The target is a TlpA family protein disulfide reductase from Mucilaginibacter segetis.

Target sequence: MLKGRNIKTDYSKNQYTLINFWASYCVPCRQENADLRQLYDKYKNKGFNIVSISIDENKDYWRQASRQDSIPWLNIAELTEQQGSKNIKNFAVKIIPSNYLIDSKGRIIAKDVSFTDLKKQVSENIE

Starting binder: QRRRYRRGESVSPEDVRRLYRILRAAVLRSGESDRLRRLAENADEKDEERARAFFRAFQREIQ

This is the structural model for those sequences.
Amino acid sequence: MLKGRNIKTDYSKNQYTLINFWASYCVPCRQENADLRQLYDKYKNKGFNIVSISIDENKDYWRQASRQDSIPWLNIAELTEQQGSKNIKNFAVKIIPSNYLIDSKGRIIAKDVSFTDLKKQVSENIE
Amino acid sequence: QRRRYRRGESVSPEDVRRLYRILRAAVLRSGESDRLRRLAENADEKDEERARAFFRAFQREIQ
């Protein structure tokens, strides 16, 4: 994940990052992970990336689900077992699955995008 | 006709602030990148320009 990649060439103008909110107990999230993996495998070196943020409160459930779904992208859990409160709970991530799509300029260009629409956005705009 | 993936009109300044807070908290908790952590420590959640700068830096760090 280091800076050693010179990603600021052609595809940096069409770079997209999906911020995906999920949890181990969320059946539709789990189903979507498989679809996201196929899209990620195709575009991961062409300007598309995914970050998953789990709202799981149990680290073991999060780790087990992540392993079962074979998530290959950055996957972060916001755990409540530590003294720090989770901003995710405080800032109303009320419904999962949910997501944000960010362009190369740091702008949020879509919220709660469907997989079909995400695939279209990525395939039409990265090349 | 447009597809829903391009309905950016439902994205609000509150969404920017919410995502900024969430990513900032994740970075501070993980401690993985000193540069992202420094950006997150000086965050002003009401500053959309700073949020965009943070999102750009975040994207660079995760690639």

The structures and binding effects described here may be plausible, but all are computed and none is measured.

## Mutant 1

Arg6Asp and Glu61Arg reverse charges in the binder's opening loop and helix 3, where neither old residue steadily touches the target. Computed binding holds about level, so the starting design remains the template for further swaps. The new side chains find no lasting partners either, which probably explains the tolerance.

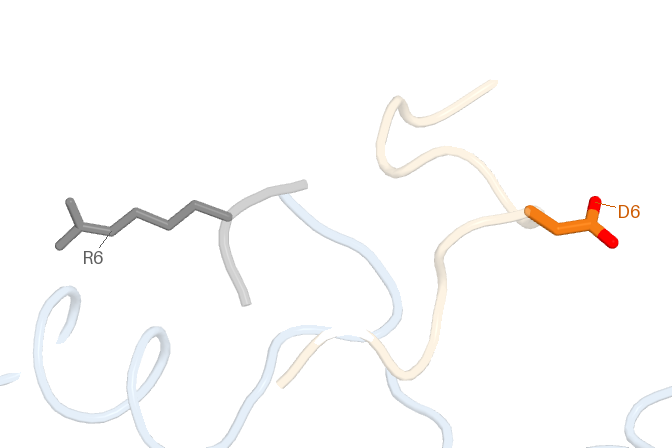
Arg6Asp (old binder laid onto the new pose) has no target residue near enough to draw; close-ups show old side chains gray, new ones orange and target residues blue. Here and below, any dashes link polar atoms that lie close in one sampled model; some don't hold up in repeat predictions, and the text doesn't count them.

## Mutant 2

Arg3Lys changes a loop residue with no steady contact. Leu19Pro replaces a helix 1 leucine nestled against the target's Ile19, Tyr100, Ile102 and Ile108. This mutant scores far below the template. Pro19 keeps only Tyr100 and Ile108, and the binder's Asp15 loses its hydrogen bond to target Tyr100. Proline likely underfills this hydrophobic patch and strains the helix.

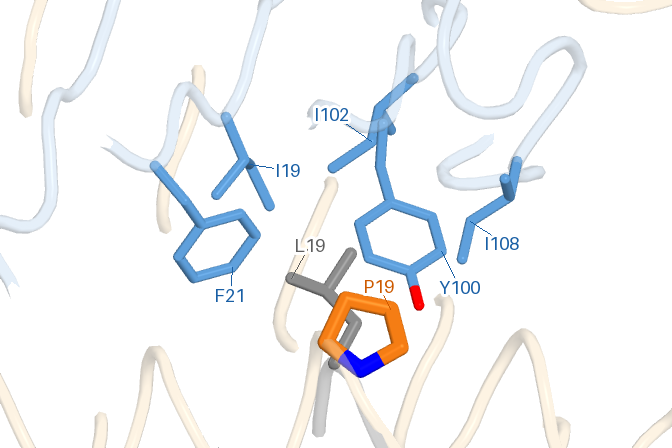
Leu19Pro beside target Ile19, Tyr100, Ile102 and Ile108.

## Mutant 3

Leu19Glu alters the same leucine. Gln59Trp replaces a helix 3 glutamine that hydrogen-bonds to the target's Thr17 and Asp103 backbone. Computed binding goes down sharply, with no reliable placement for the binder. Burying a charge among hydrophobic residues could be responsible, as could trading the glutamine's amide for a bulky ring.

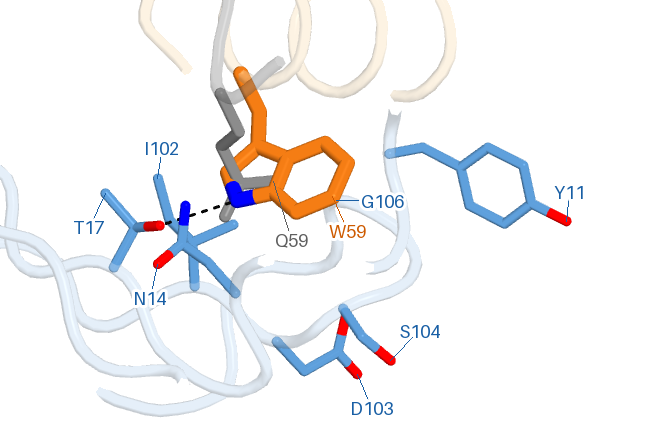
Gln59Trp near target Thr17, Ile102 and Asp103.

## Mutant 4

Arg3Glu changes the unengaged loop arginine, while Phe55Gln removes a helix 3 ring resting on target Ile102, Gly106 and Ile108. The pair is predicted to weaken binding greatly. The binder shifts, Glu3 stays unengaged and Gln55 only grazes Gly106. An amide is probably a poor cover for this nonpolar surface.

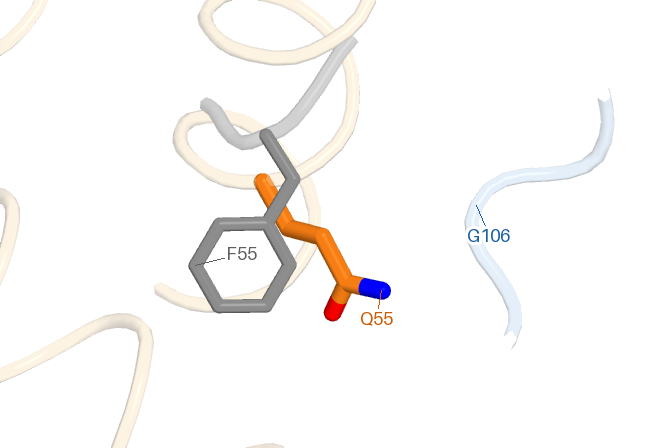
Phe55Gln with target Gly106, the old binder laid onto the new pose.

## Mutant 5

Leu19Arg returns to the leucine in the hydrophobic patch. Arg29Lys, also in helix 1, replaces a residue that skims the target loop around Glu78. The mutant scores well below the template and has no dependable pose. A long, charged side chain at position 19 seems a likelier cause than the conservative lysine swap.

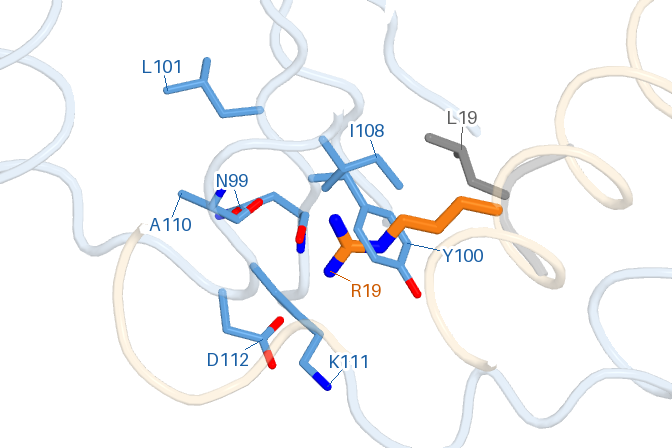
Leu19Arg near target Tyr100, Ile108 and Lys111, the mutant laid onto the earlier pose.

## Mutant 6

Gln59Met replaces the glutamine bonded to target Thr17 and Asp103. Ile62His changes a helix 3 residue that lies against target Leu74 and bonds through its backbone to Asn49. Computed binding goes down steeply, and the docking becomes uncertain. Methionine cannot reproduce the amide's hydrogen bonds, and histidine may suit Leu74 poorly; either could contribute.

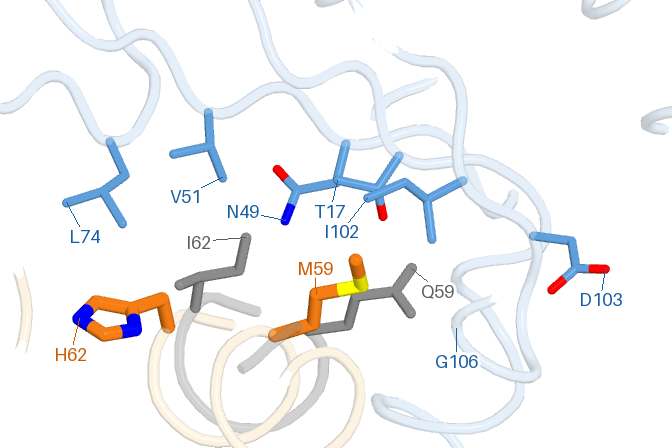
Gln59Met and Ile62His near target Thr17, Asn49, Leu74 and Asp103.

## Mutant 7

Phe55Leu and Phe58Tyr alter the helix 3 rings that cover, respectively, the target's Ile102, Gly106 and Ile108, and its Val51. Together they score far below the template. Tyr58 still meets Val51, but Leu55 only brushes its partners. Leucine may be too small here, and the tyrosine hydroxyl may add a cost.

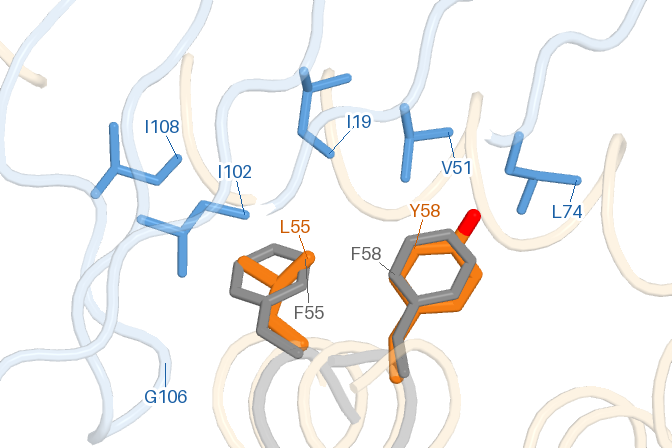
Phe55Leu and Phe58Tyr with target Val51, Ile102, Gly106 and Ile108.

## Mutant 8

Phe55Leu now accompanies Ala25Val, at a helix 1 position with no steady contact. Computed binding goes down, though less than in mutant 7. Val25 just reaches target Ile88, and Leu55 rests on Gly106 without the ring's isoleucine contacts. The repeated decline suggests that hydrophobicity alone is insufficient at position 55.

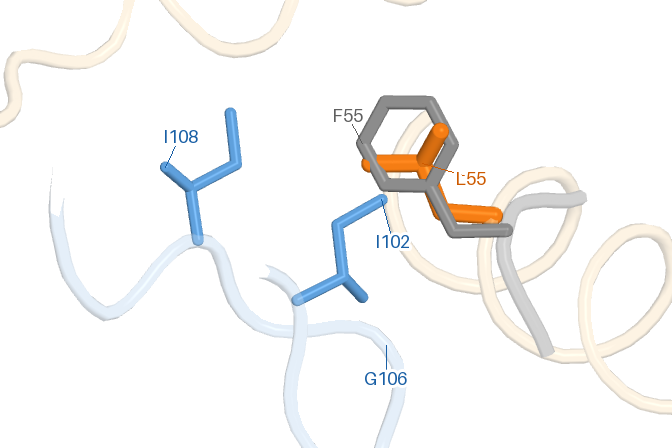
Phe55Leu beside target Ile102, Gly106 and Ile108.

## Mutant 9

Arg6Glu changes a loop residue with no lasting partner, and Leu19Gln replaces the leucine on the hydrophobic patch. The swaps are predicted to weaken binding severely, leaving no trustworthy pose. Position 6 accepted an acid in mutant 1, so Gln19 is the likely cause: even uncharged polarity appears unwelcome there.

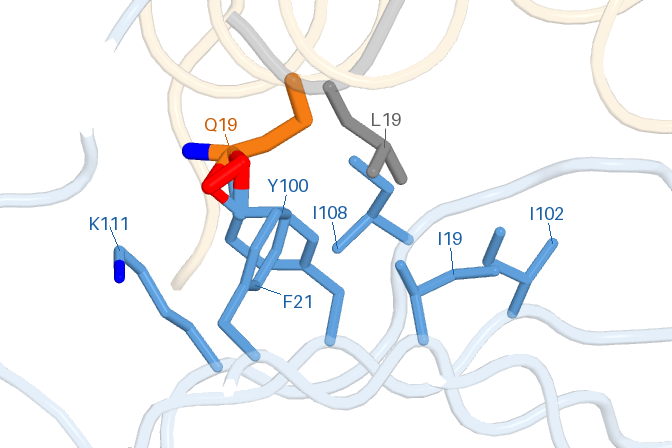
Leu19Gln among target Ile19, Phe21, Tyr100, Ile102 and Ile108.

## Mutant 10

Ile22Ser shrinks a helix 1 residue lying on target Phe21. Arg52Gln replaces a helix 3 arginine against target Gly106 and Arg107. Computed binding goes up, and this mutant becomes the template.

Ser22 keeps Phe21 and hydrogen-bonds to target Glu78, while Gln52 bonds to the target's Lys105 backbone. The binder shifts, bringing its Leu19 onto Phe21 too. The smaller serine may let helix 1 settle, and glutamine may ease repulsion from Lys105 and Arg107, but their shares cannot be separated.

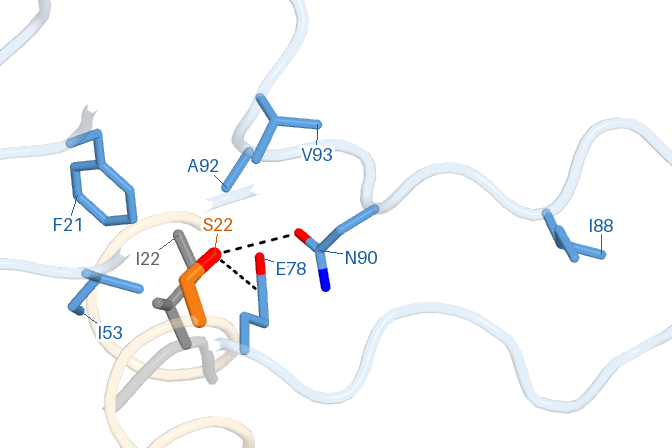
Ile22Ser near target Phe21, Glu78 and Ala92.

## Mutant 11

Arg18Ala trims a helix 1 residue now resting on target Ala92, and Asp44Pro changes a loop residue with no steady contact. The mutant scores about level with the template, which stays. Ala18 still meets Ala92 and Pro44 remains unengaged, suggesting that the arginine's length and charge add little in this pose.

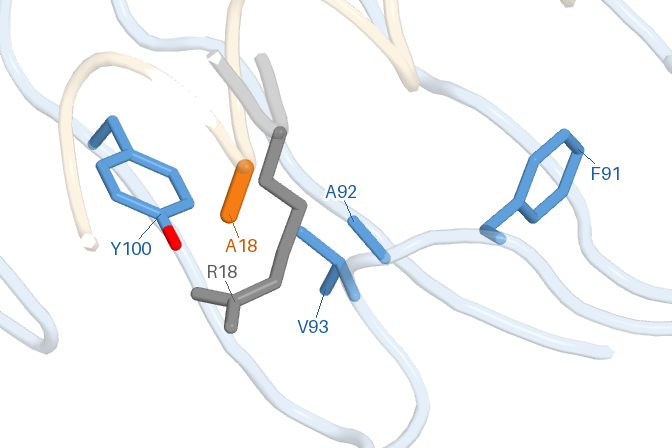
Arg18Ala beside target Phe91, Ala92, Val93 and Tyr100.

## Mutant 12

Arg4Trp replaces an opening-loop residue without a steady partner. Val27Ile enlarges a helix 1 residue that grazes target Ile76. The pair is predicted to strengthen binding and is carried forward. Ile27 still only grazes Ile76, whereas Trp4 settles against target Leu101 and Gln121. The broad indole ring plausibly helps by covering additional surface, though it is not tested alone.

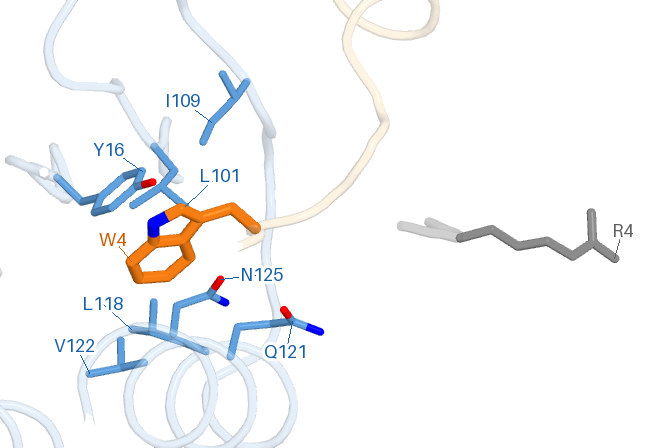
Arg4Trp near target Leu101, Leu118 and Gln121, the old binder laid onto the new pose.

## Mutant 13

Val11Ala shortens a loop residue on target Ile108, and Ala26Gly removes a helix 1 methyl group lying against target Ile76 and Ala77. This mutant scores above the template and replaces it. Ala11 retains Ile108, Gly26 makes only faint contact, and the binder's Ser22 gains a hydrogen bond to the target's Ala92 backbone. Less bulk may permit a closer fit, but the contacts do not fully explain the gain.

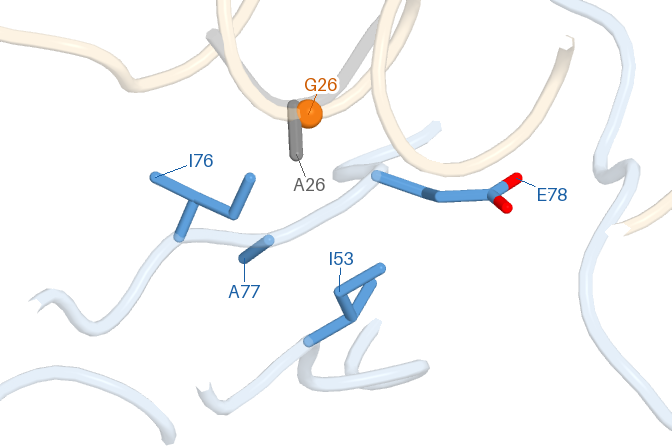
Ala26Gly beside target Ile76, Ala77 and Glu78.

## Mutant 14

Arg3Glu changes a loop residue now bonded backbone to backbone with target Lys111. Trp4Val removes the ring that by now spans target Leu101, Ala110, Val113 and Gln121. Computed binding goes down. Glu3 loses the backbone bond, and Val4 only brushes target Asp117. Valine is probably too short to hold the loop in place, although Glu3 may share the blame.

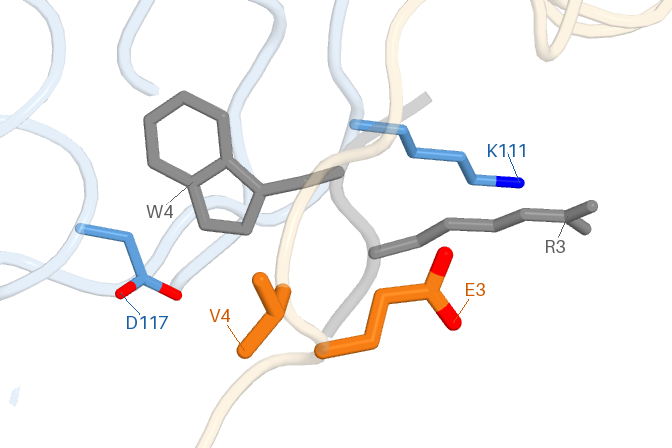
Trp4Val and Arg3Glu with target Lys111 and Asp117, the old binder laid onto the new pose.

## Mutant 15

Arg29Leu replaces a helix 1 arginine now hydrogen-bonded to the backbones of target Glu78 and Lys89. Gln59Tyr replaces the glutamine bonded to target Thr17 and Asp103. The result scores far below the template. Leu29 lies against target Glu78, Ser85 and Ile88, and Tyr59 against Ile102 and Gly106, but the original hydrogen bonds vanish. The binder's Leu19 also loses target Phe21 and Ile102. The new packing apparently cannot replace the polar anchors.

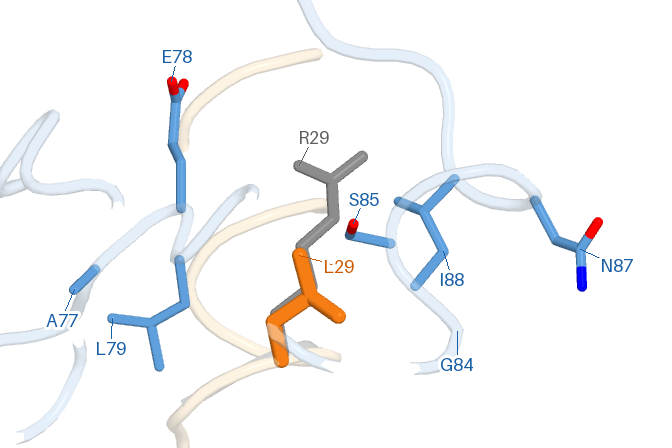
Arg29Leu near target Glu78, Ser85 and Ile88.

## Mutant 16

Leu19Tyr enlarges the leucine enclosed by target Ile19, Phe21, Tyr100, Ile102 and Ile108, while Gln59Leu removes the amide bonded to Thr17 and Asp103. Computed binding goes down heavily, and no convincing pose emerges. Tyrosine may crowd the patch, and leucine's side chain offers no hydrogen bonds.

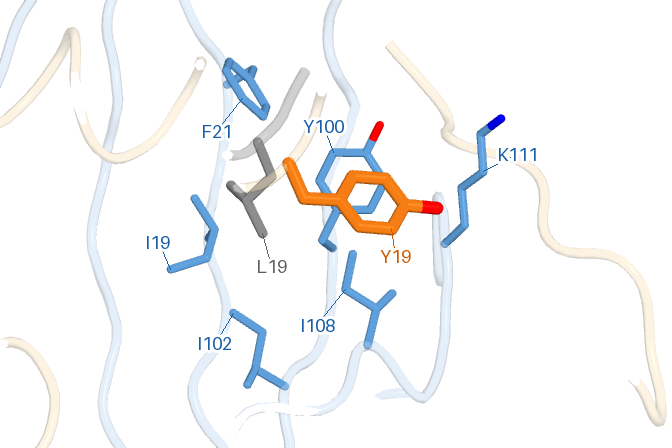
Leu19Tyr among target Ile19, Phe21, Tyr100 and Ile102, the mutant laid onto the earlier pose.

## Mutant 17

Leu19Tyr is paired with Gln63Met, at the binder's last residue, which hydrogen-bonds to target Ser12 and the Lys13 backbone. These swaps are predicted to weaken binding drastically, again without a settled pose. With Gln59 intact this time, suspicion falls more firmly on Tyr19, though losing the terminal glutamine may also matter.

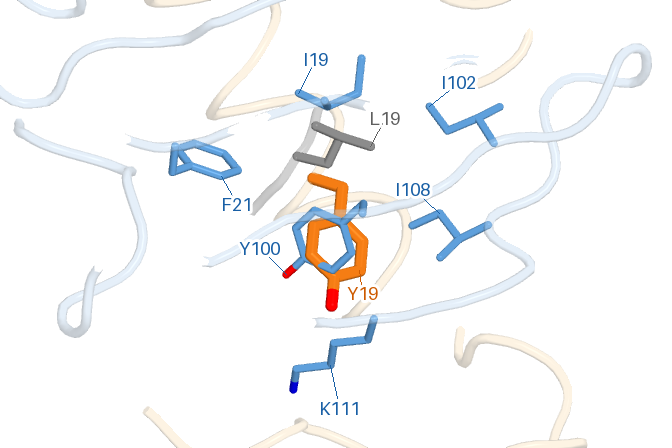
Leu19Tyr near target Phe21, Tyr100 and Ile108, the mutant laid onto the earlier pose.

## Mutant 18

Arg21Ile changes a helix 1 residue on target Phe91, and Phe58Ile replaces the helix 3 ring on target Val51 and Leu74. Computed binding barely moves, and the template is kept. Ile21 meets target Lys89, while Ile58 has no steady contact. Gains elsewhere, such as binder Leu23 against target Ile19, may offset hydrogen bonds lost by the binder's Ser22 and Arg29.

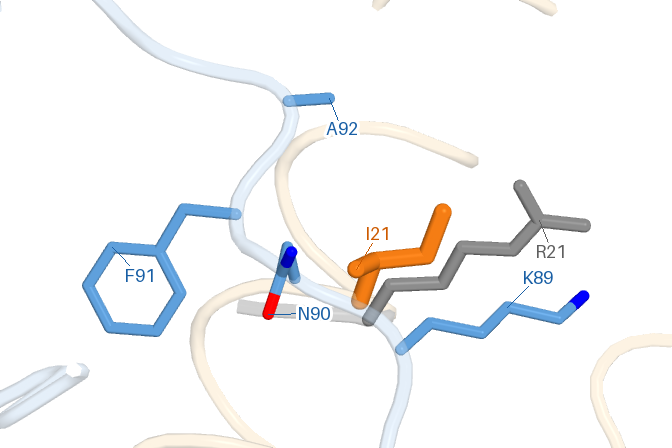
Arg21Ile beside target Lys89, Asn90, Phe91 and Ala92.

## What the target wants

Mutant 13 is the best design overall, carrying Arg4Trp, Val11Ala, Ile22Ser, Ala26Gly, Val27Ile and Arg52Gln. It scores far above the start, with a confidently predicted interface.

Final binder: QRRWYRRGESASPEDVRRLYRSLRAGILRSGESDRLRRLAENADEKDEERAQAFFRAFQREIQ

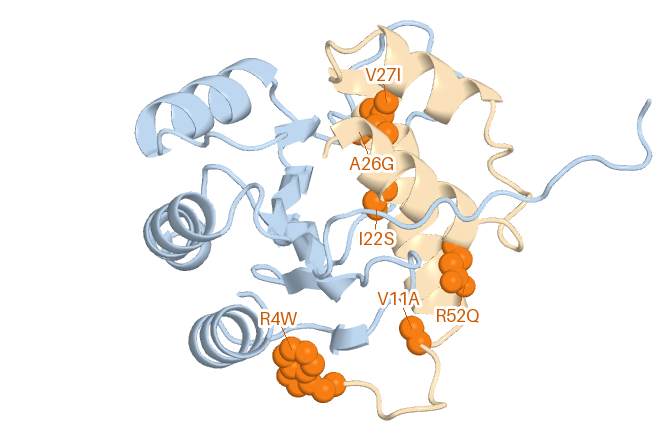
The final complex, with the target pale blue, the binder pale orange and side chains that differ from the start as orange spheres.

The predictions favor a hydrophobic center: leucine at binder position 19, against target Ile19, Phe21, Tyr100, Ile102 and Ile108, and phenylalanine at 55, by target Gly106. A large ring at position 4 appears to extend the interface toward target Leu101 and Val113.

Around that center they favor hydrogen-bonding side chains on the binder: Gln59 for target Thr17 and Asp103, Ser22 for Glu78 and the backbone near Ala92, Gln52 for the Lys105 backbone, and probably Arg29 for the Glu78 and Lys89 backbones. Small residues suit binder positions 11 and 26, while 6, 18, 21, 44, 58 and 61 accept some change.

Since every swap comes in a pair, these assignments are inferences. The predictions argue most consistently against proline, polar, charged or bulkier residues at position 19, smaller side chains at 55, and hydrophobic replacements for Gln59.